# Minibinder design against a Reichenbachiella DUF721 protein

The target is a DUF721 domain-containing protein from Reichenbachiella.

Target sequence: MAKRKPHAASIRNQNTATVKDVIDAMLKSYNLSKKFDQTTLLATWNKIMGKAIANRTSKLEVRNNILIVTLNSAPLKHELNQSRYKVLELLEKEFGKPVVKDVLFV

Starting binder: SMKELLNRFAEAYFELRKTDDNKEQLRLAKIIADTAEEMKAEYDKNGLAGLNPQEAEIAAMIVALHKPLREIYEYYAKLAQ

A model of the two together, with the target as the first chain:
Amino acid sequence: MAKRKPHAASIRNQNTATVKDVIDAMLKSYNLSKKFDQTTLLATWNKIMGKAIANRTSKLEVRNNILIVTLNSAPLKHELNQSRYKVLELLEKEFGKPVVKDVLFV
Amino acid sequence: SMKELLNRFAEAYFELRKTDDNKEQLRLAKIIADTAEEMKAEYDKNGLAGLNPQEAEIAAMIVALHKPLREIYEYYAKLAQ
């Protein structure tokens, strides 16, 4: 039962693969790339949205593929809910694909 | 904590996927390998305490992969010499 998952020597792109290619291929073979996307979103929120929004964010979670952002500023909450589409576009741009189906500022 | 290490790994992997510069890729690969080893050490000491089930699944997989990740980094680090 202890047969190991693929390791560096079994990666398809011998001699021309970059370290990025090999690590990415390994993690994708375990389906980890997809599992990381929402964890990565939560870990990188301040980098993606900027300091002003991050400083106003008191809670961040994903439920039912919806990003739920708790803000401690009513004007910011109102502004961002009006711009939900732009927030979703920004997240998709950063990840190269949709990561959540919707975002809610509460 | 295991949660902090998991976040560090996720951030490094996210940045690796966006980077085309060979020196930056190697730097990030080192962070990934080092963080996975720290996660292995944390796992041996405290298990997966403090993680929800999805996080625990991811962390356990990374812990299982710490040796291959080290091997990948060392191979490419040697080539860069």
């Amino acid at each position: 039962m202890a047969k190991r998952k693929p390791h560096a020597a079994s990666i398809r792109n011998q001699n021309t693969a970059t370290v990025k290619d090999v690590i990415d291929a390994m993690l994708k073979s375990y389906n980890l790339s997809k599992k990381f996307d929402q964890t990565t979103l939560l870990a990188t929120w301040n980098k993606i949205m900027g300091k002003a929004i991050a400083n106003r964010t008191s809670k961040l979670e994903v439920r039912n593929n919806i990003l739920i952002v708790t803000l401690n500023s009513a004007p910011l909450k109102h502004e961002l809910n009006q711009s939900r589409y732009k927030v979703l576009e920004l997240l998709e741009k950063e990840f190269g694909k949709p990561v959540v189906k919707d975002v809610l500022f509460v | 904590s295991m949660k902090e290490l998991l976040n560090r790994f996720a951030e490094a992997y996210f940045e690796l996927r966006k980077t085309d510069d060979n020196k930056e890729q190697l730097r990030l690969a080192k962070i990934i390998a080092d963080t996975a080893e720290e996660m292995k050490a944390e796992y041996d000491k405290n298990g997966l305490a403090g993680l929800n089930p999805q996080e625990a699944e991811i962390a356990a997989m990374i812990v299982a992969l710490h040796k291959p990740l080290r091997e990948i980094y060392e191979y490419y680090a040697k080539l860069a010499q």

All structures and effects on binding described here are computed, not measured.

## Round 1: Glu11→Arg + Leu16→Lys

These binder replacements are predicted to be severely damaging. Binder Leu16 originally rests against target Lys20 and Ile23, while Glu11 has no steady partner. The variant cannot be placed reliably, perhaps because a hydrophobic contact becomes a positive charge beside target Lys20.

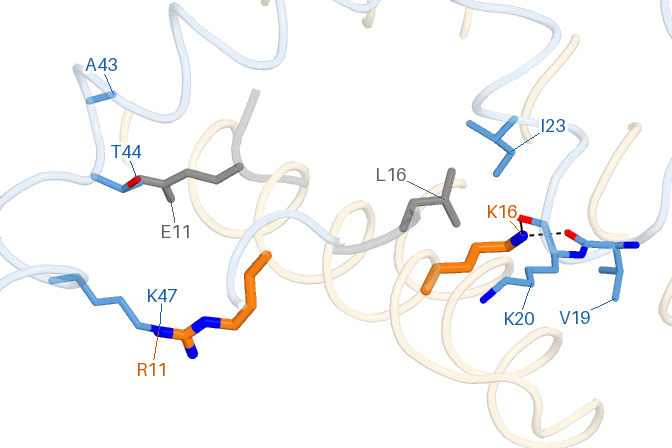
Leu16→Lys and Glu11→Arg near target Lys20, Ile23 and Lys47, with old side chains gray, new ones orange and target residues blue. Only one of the repeated predictions is pictured each time, with dashes for its possible hydrogen bonds; some don't hold up in repeat predictions, and the text doesn't count them.

## Round 2: Tyr13→Leu + Phe14→Ala + Ile58→Thr + Tyr76→His

Relative to the start, this set is predicted to be damaging, and its binding mode is uncertain. Binder Tyr13 and Ile58 had contacted target Phe36, Phe14 target Phe95, and Tyr76 target Val19. Shrinking all four may remove too much packing.

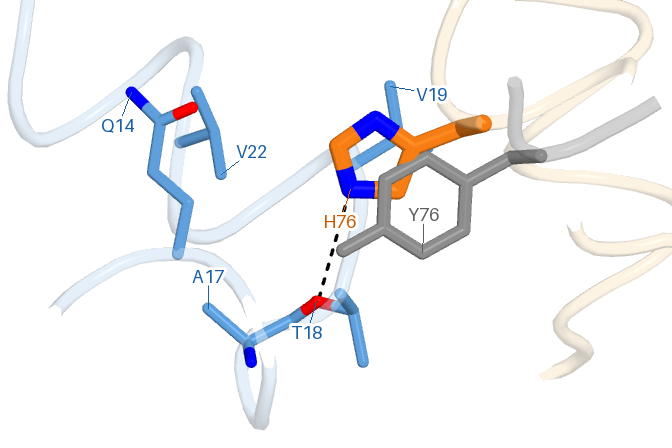
Tyr76→His near target Ala17, Thr18, Val19 and Val22.

## Round 3: Ala10→Thr + Leu16→Phe + Lys18→Glu + Leu69→Pro

The combination is predicted to be highly damaging, leaving no dependable model of the complex. Proline may disrupt binder helix 3 where Leu69 met target Ile23 and Met26, and Glu18 may repel target Glu94. Neither effect is isolated.

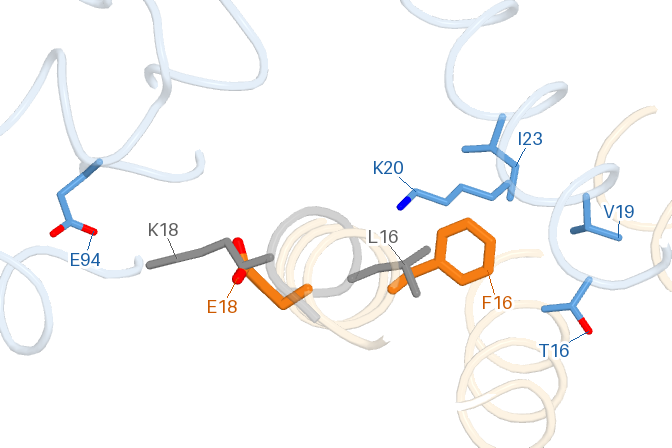
Leu16→Phe and Lys18→Glu near target Lys20, Ile23 and Glu94.

## Round 4: Ala29→Val + Leu65→Pro

This pair is predicted to be damaging, so the starting design stays. There, binder Ala29 touches target Val19, and Leu65 lies against target Met26 and Tyr30. The variant's placement is unresolved. Proline, lacking the backbone NH that helices rely on, is again a plausible cause.

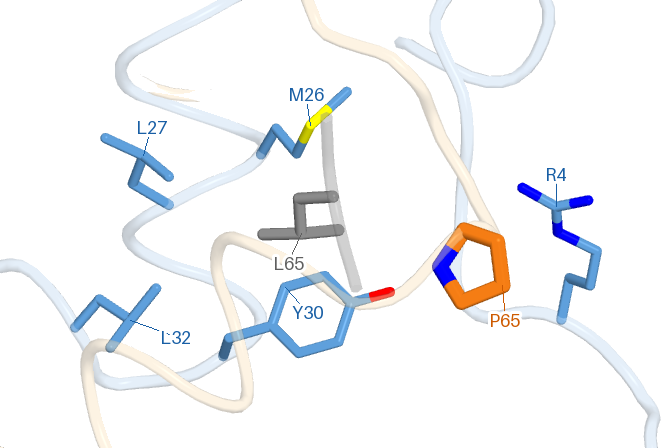
Leu65→Pro, overlaid on the earlier design's pose, near target Met26, Leu27 and Tyr30.

## Round 5: Tyr13→Leu + Ile58→Ser + Ala60→Leu

Together these are predicted to be advantageous, giving the best design so far. Binder Leu13 keeps tyrosine's packing with target Leu27 and Phe36 but forgoes its hydrogen bonds to target Asp24 and Ser33. Binder Ser58 leaves target Leu32 and Lys35, stays against Phe36 and hydrogen-bonds to Thr39, suggesting that a small hydroxyl suits this spot. Binder Leu60 makes no lasting contact.

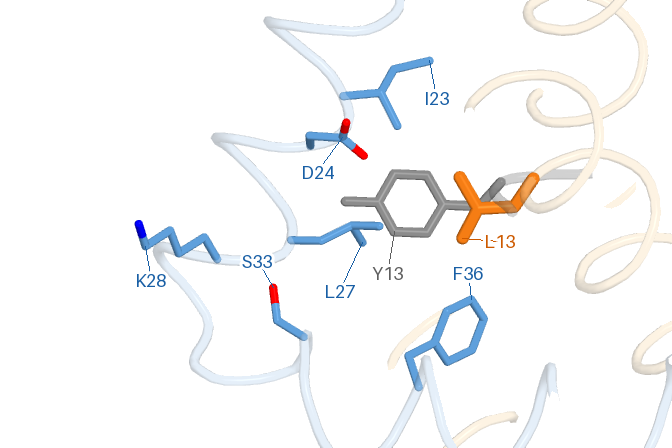
Tyr13→Leu near target Asp24, Leu27, Ser33 and Phe36.

## Round 6: Ala10→Arg + Asn22→Thr + Ile72→Tyr + Tyr75→Trp

A strongly damaging effect is predicted, and no convincing complex emerges. Binder Ile72 had fitted among target Val22, Ile23 and Met26, with Ala10 against target Thr40. Tyrosine and arginine may bring too much polar bulk to these sites.

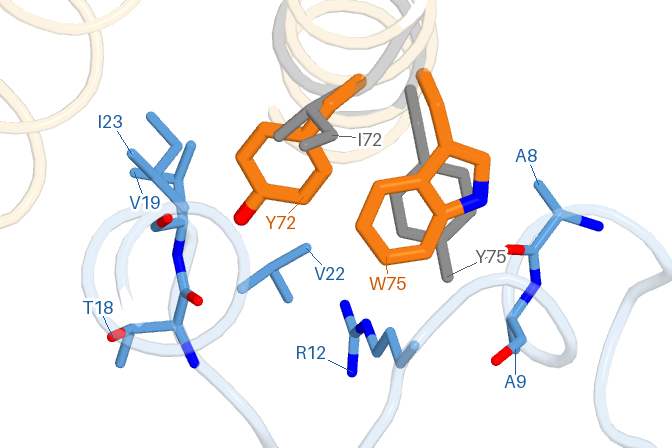
Ile72→Tyr and Tyr75→Trp, overlaid on the earlier design's pose, near target Arg12, Val22 and Ile23.

## Round 7: Leu69→Phe + Tyr76→His

This pair is predicted to be advantageous and is carried forward. Binder Phe69 keeps target Met26 but loses Ile23. Binder His76 retains target Val19 and Val22 without tyrosine's hydrogen bonds to the target backbone. These losses do not explain the gain, though elsewhere binder Gln54 now hydrogen-bonds to target Gln38.

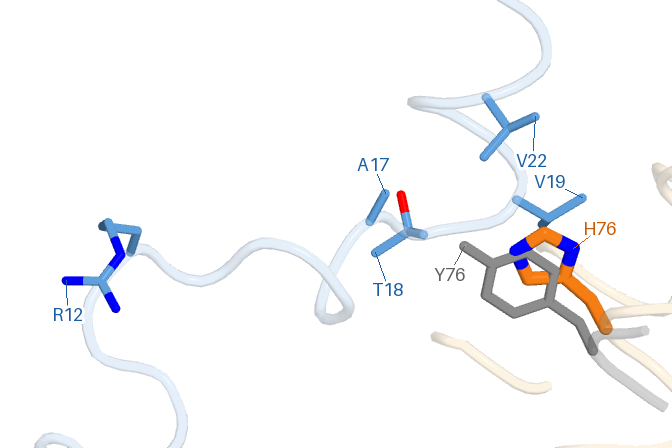
Tyr76→His beside target Ala17, Thr18, Val19 and Val22.

## Round 8: Glu11→Ala + Phe14→Tyr + Leu65→His

Against the best design so far, these are predicted to be severely damaging. Binder Tyr14 gains a hydrogen bond to target Glu94 and contact with Ile48 but loses Phe95. Binder His65 still meets target Tyr30. Added polarity at both hydrophobic positions may be the cost.

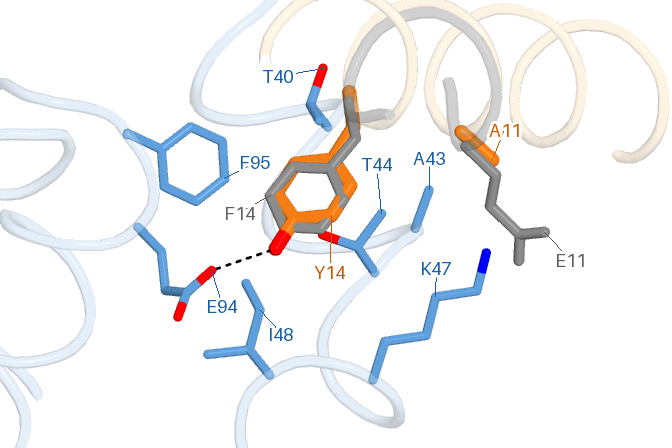
Phe14→Tyr and Glu11→Ala near target Thr44, Ile48, Glu94 and Phe95.

## Round 9: Leu13→Ile + Ile62→Glu

The change is predicted to be highly damaging. Branching closer to the backbone, binder Ile13 loses leucine's packing against target Leu27 and only grazes Phe36. Binder Glu62 puts a charge against that same ring, probably a poor substitute for isoleucine.

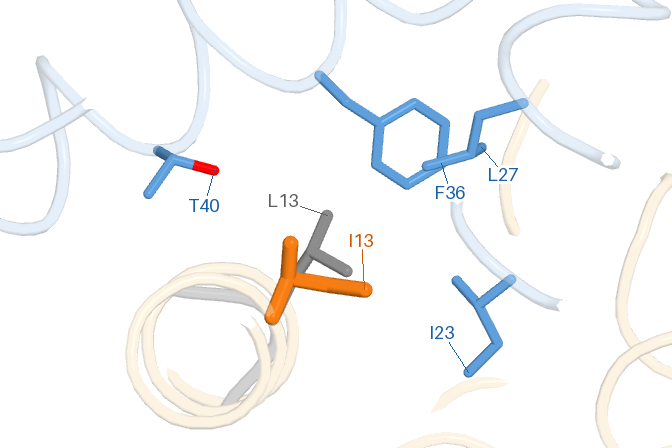
Leu13→Ile near target Ile23, Leu27 and Phe36.

## Round 10: Gln25→Trp + His76→Ser

These replacements are predicted to be very damaging, with no reliable binding mode. Tryptophan probably cannot reproduce binder Gln25's hydrogen bonds to target Thr18 and the Lys20 backbone, while serine may be too short to reach target Val19 and Val22.

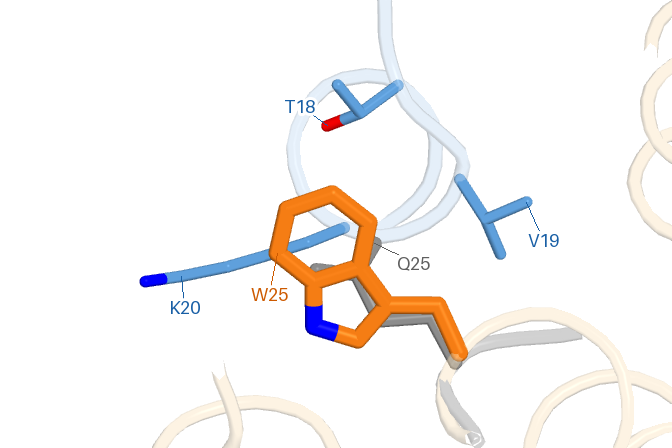
Gln25→Trp near target Thr18, Val19 and Lys20.

## Round 11: Asn7→Glu + Phe14→Ser + Asp20→Lys + Leu65→Arg

A severely damaging outcome is predicted, and the new contacts are uncertain. Likely contributors are removing binder Phe14's ring from target Phe95 and reversing the charge of binder Asp20, which had formed a salt bridge with target Lys20.

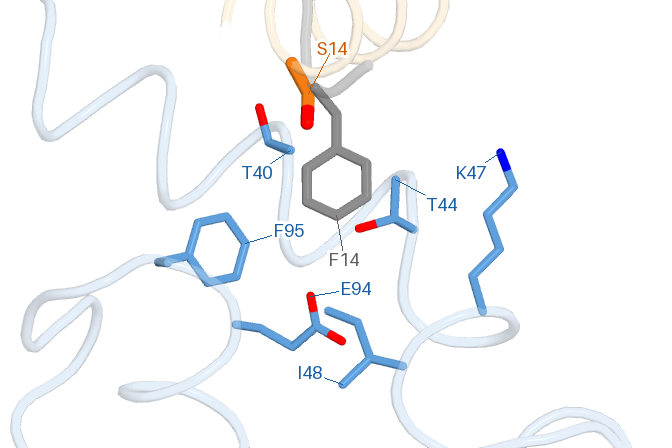
Phe14→Ser near target Thr40, Thr44, Glu94 and Phe95.

## Round 12: Arg17→Ser + His66→Arg

Predicted to be advantageous, this pair joins the best design so far. Binder Arg17 had a salt bridge to target Asp24 and a hydrogen bond to the Phe95 backbone, but also lay near target Lys97. Ser17 merely brushes target Lys20, so relief of charge repulsion may outweigh the lost bonds. Binder Arg66 has no steady target partner but could contribute indirectly.

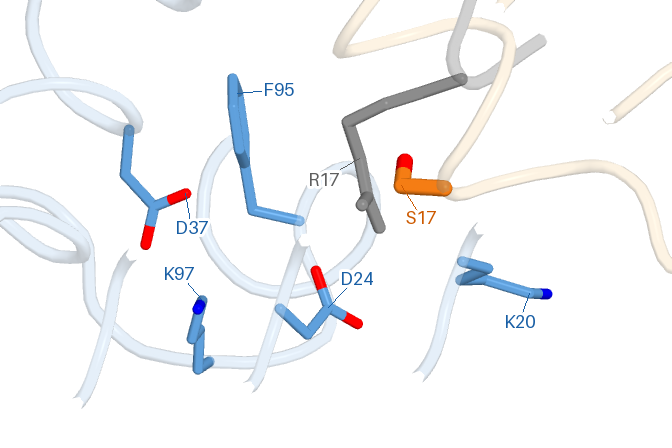
Arg17→Ser near target Lys20, Asp24, Phe95 and Lys97.

## Round 13: Glu11→Met + Leu13→Tyr + Pro68→Asp

This set is predicted to be tolerated, with essentially no change, and is not kept. Binder Met11 gains packing with target Thr44 and Lys47, Tyr13 trades target Phe36 for Ile23, and Asp68 still touches target Met26. Gains and losses may cancel.

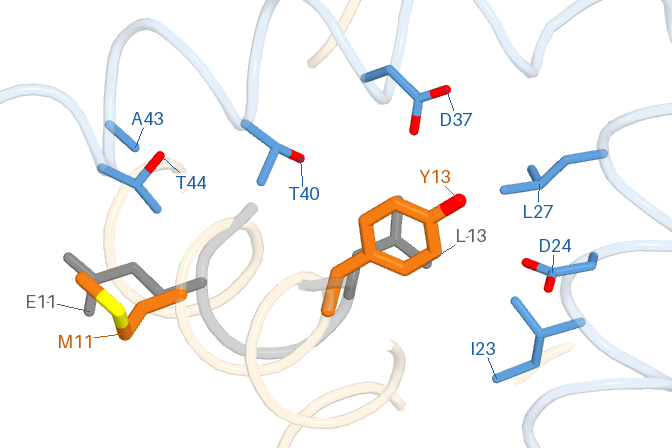
Leu13→Tyr and Glu11→Met near target Ile23, Leu27 and Thr44.

## Round 14: Asn7→Met + Leu48→Ala

The pair is predicted to be damaging. Binder Met7 touches target Ala43 as asparagine did, and binder loop position 48 has no steady contact either way. The contacts leave this result unexplained.

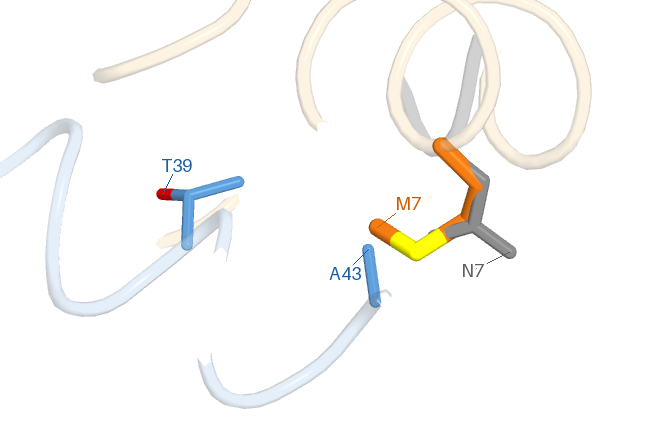
Asn7→Met near target Thr39 and Ala43.

## Round 15: Asn7→Met + Glu11→Gln

This pairing is predicted to be strongly damaging. Binder Met7 again meets target Ala43, position 11 remains peripheral, and binder Phe9 loses target Phe36. Recurring in two setbacks makes Met7 suspect, although these modest shifts hardly explain the size.

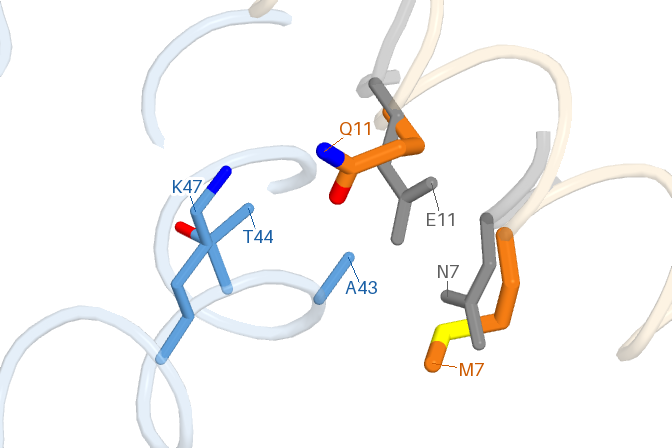
Glu11→Gln and Asn7→Met near target Ala43, Thr44 and Lys47.

## Round 16: Thr19→Lys + Gln54→Glu + Pro68→Gly

These are predicted to be tolerated but neutral, and are not adopted. Binder Lys19 preserves the hydrogen bond to target Lys20, which comes from its backbone. Binder Glu54 gains a salt bridge to target Lys35, perhaps offset by Gly68 nearly losing target Met26.

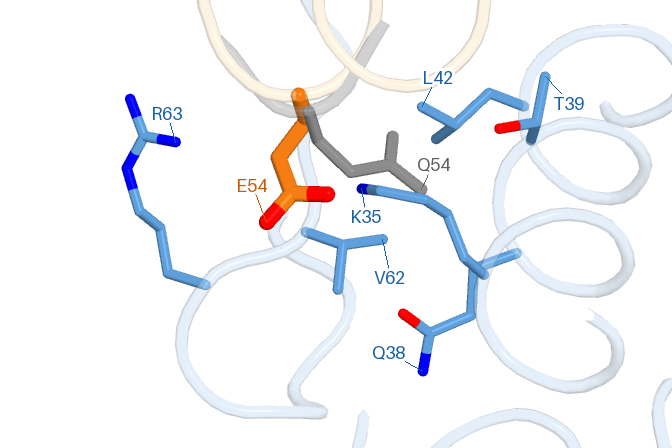
Gln54→Glu near target Lys35, Gln38 and Val62.

## Round 17: Ala10→Leu + Ile32→Met + Leu48→Ala + Val63→Ile

The combination is predicted to be advantageous and is retained. Binder Leu10 extends alanine's contact with target Thr39 and Thr40 to Ala43, and Met32 settles against target Ile23, which isoleucine scarcely reached. Binder positions 48 and 63 lack steady contacts, so the longer nonpolar side chains at 10 and 32 are the likelier contributors.

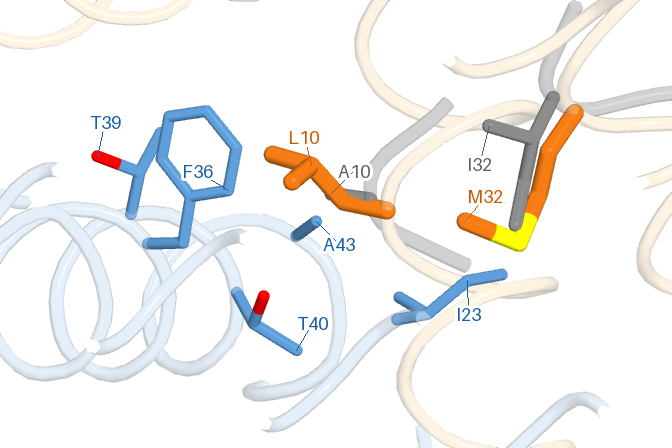
Ala10→Leu and Ile32→Met near target Ile23, Thr39, Thr40 and Ala43.

## Round 18: Asn7→Phe + Leu10→Asn

These replacements are predicted to be damaging. Both positions keep their target neighbours, but binder Leu13 loses target Leu27 and Ser58 loses target Phe36. Burying a polar amide in place of leucine may be costly, as may the bulk of binder Phe7.

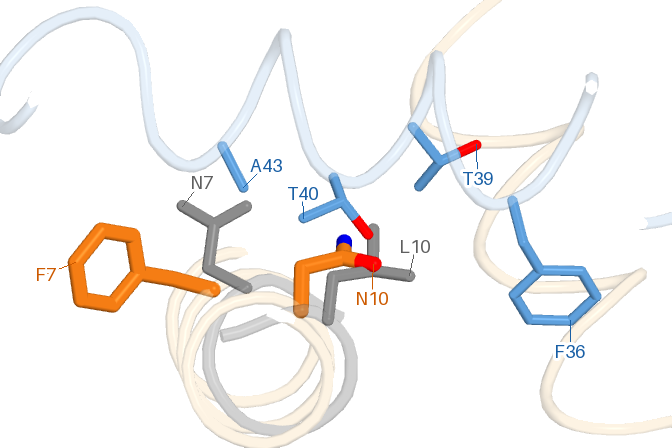
Leu10→Asn and Asn7→Phe near target Phe36, Thr39, Thr40 and Ala43.

## What this target wants from a binder

The best design combines rounds 5, 7, 12 and 17. It has a confidently modelled interface and is predicted to bind far better than the start.

Final binder: SMKELLNRFLEALFELSKTDDNKEQLRLAKIMADTAEEMKAEYDKNGAAGLNPQEAESALMIIALRKPFREIYEYHAKLAQ

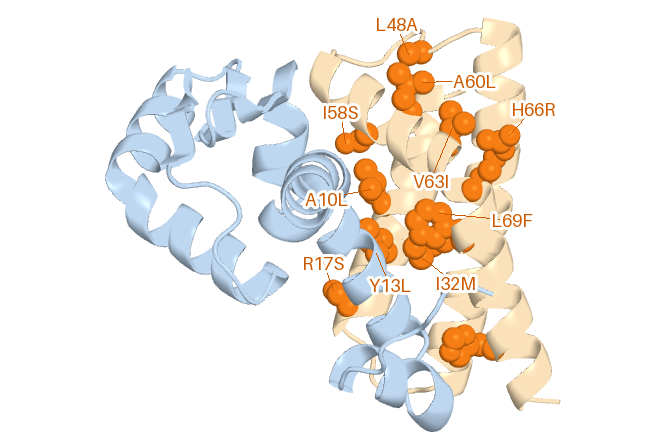
The final complex, with the target pale blue, the binder pale orange and side chains that differ from the start as orange spheres.

Replacements came in groups, so individual preferences are inferences. The predictions favor largely nonpolar coverage of the target's helices. On binder helix 1, that means Leu10 against target Thr39, Thr40 and Ala43, Leu13 against Leu27 and Phe36, Phe14 against Phe95, and Leu16 against Ile23. Binder Met61, Ile62 and Leu65 cover target Tyr30, Leu32 and Phe36, while binder Met32, Phe69, Ile72 and His76 line the target stretch from Val19 to Met26.

Around this packing, the favored design pairs binder Asp20 with target Lys20 and binder Glu57 with target Lys35. Binder Gln25 hydrogen-bonds to the target backbone and Ser58 to target Thr39. Binder Asn7 appears worth keeping, since every variant replacing it fares worse.

The predictions argue against new prolines in helix 3, charged or more polar residues at binder positions 10, 14, 16, 62 and 65, and positive charges near target Lys20 or Lys97. Extra hydrogen bonds or salt bridges do not reliably improve predicted binding when they come with lost packing or a nearby like charge.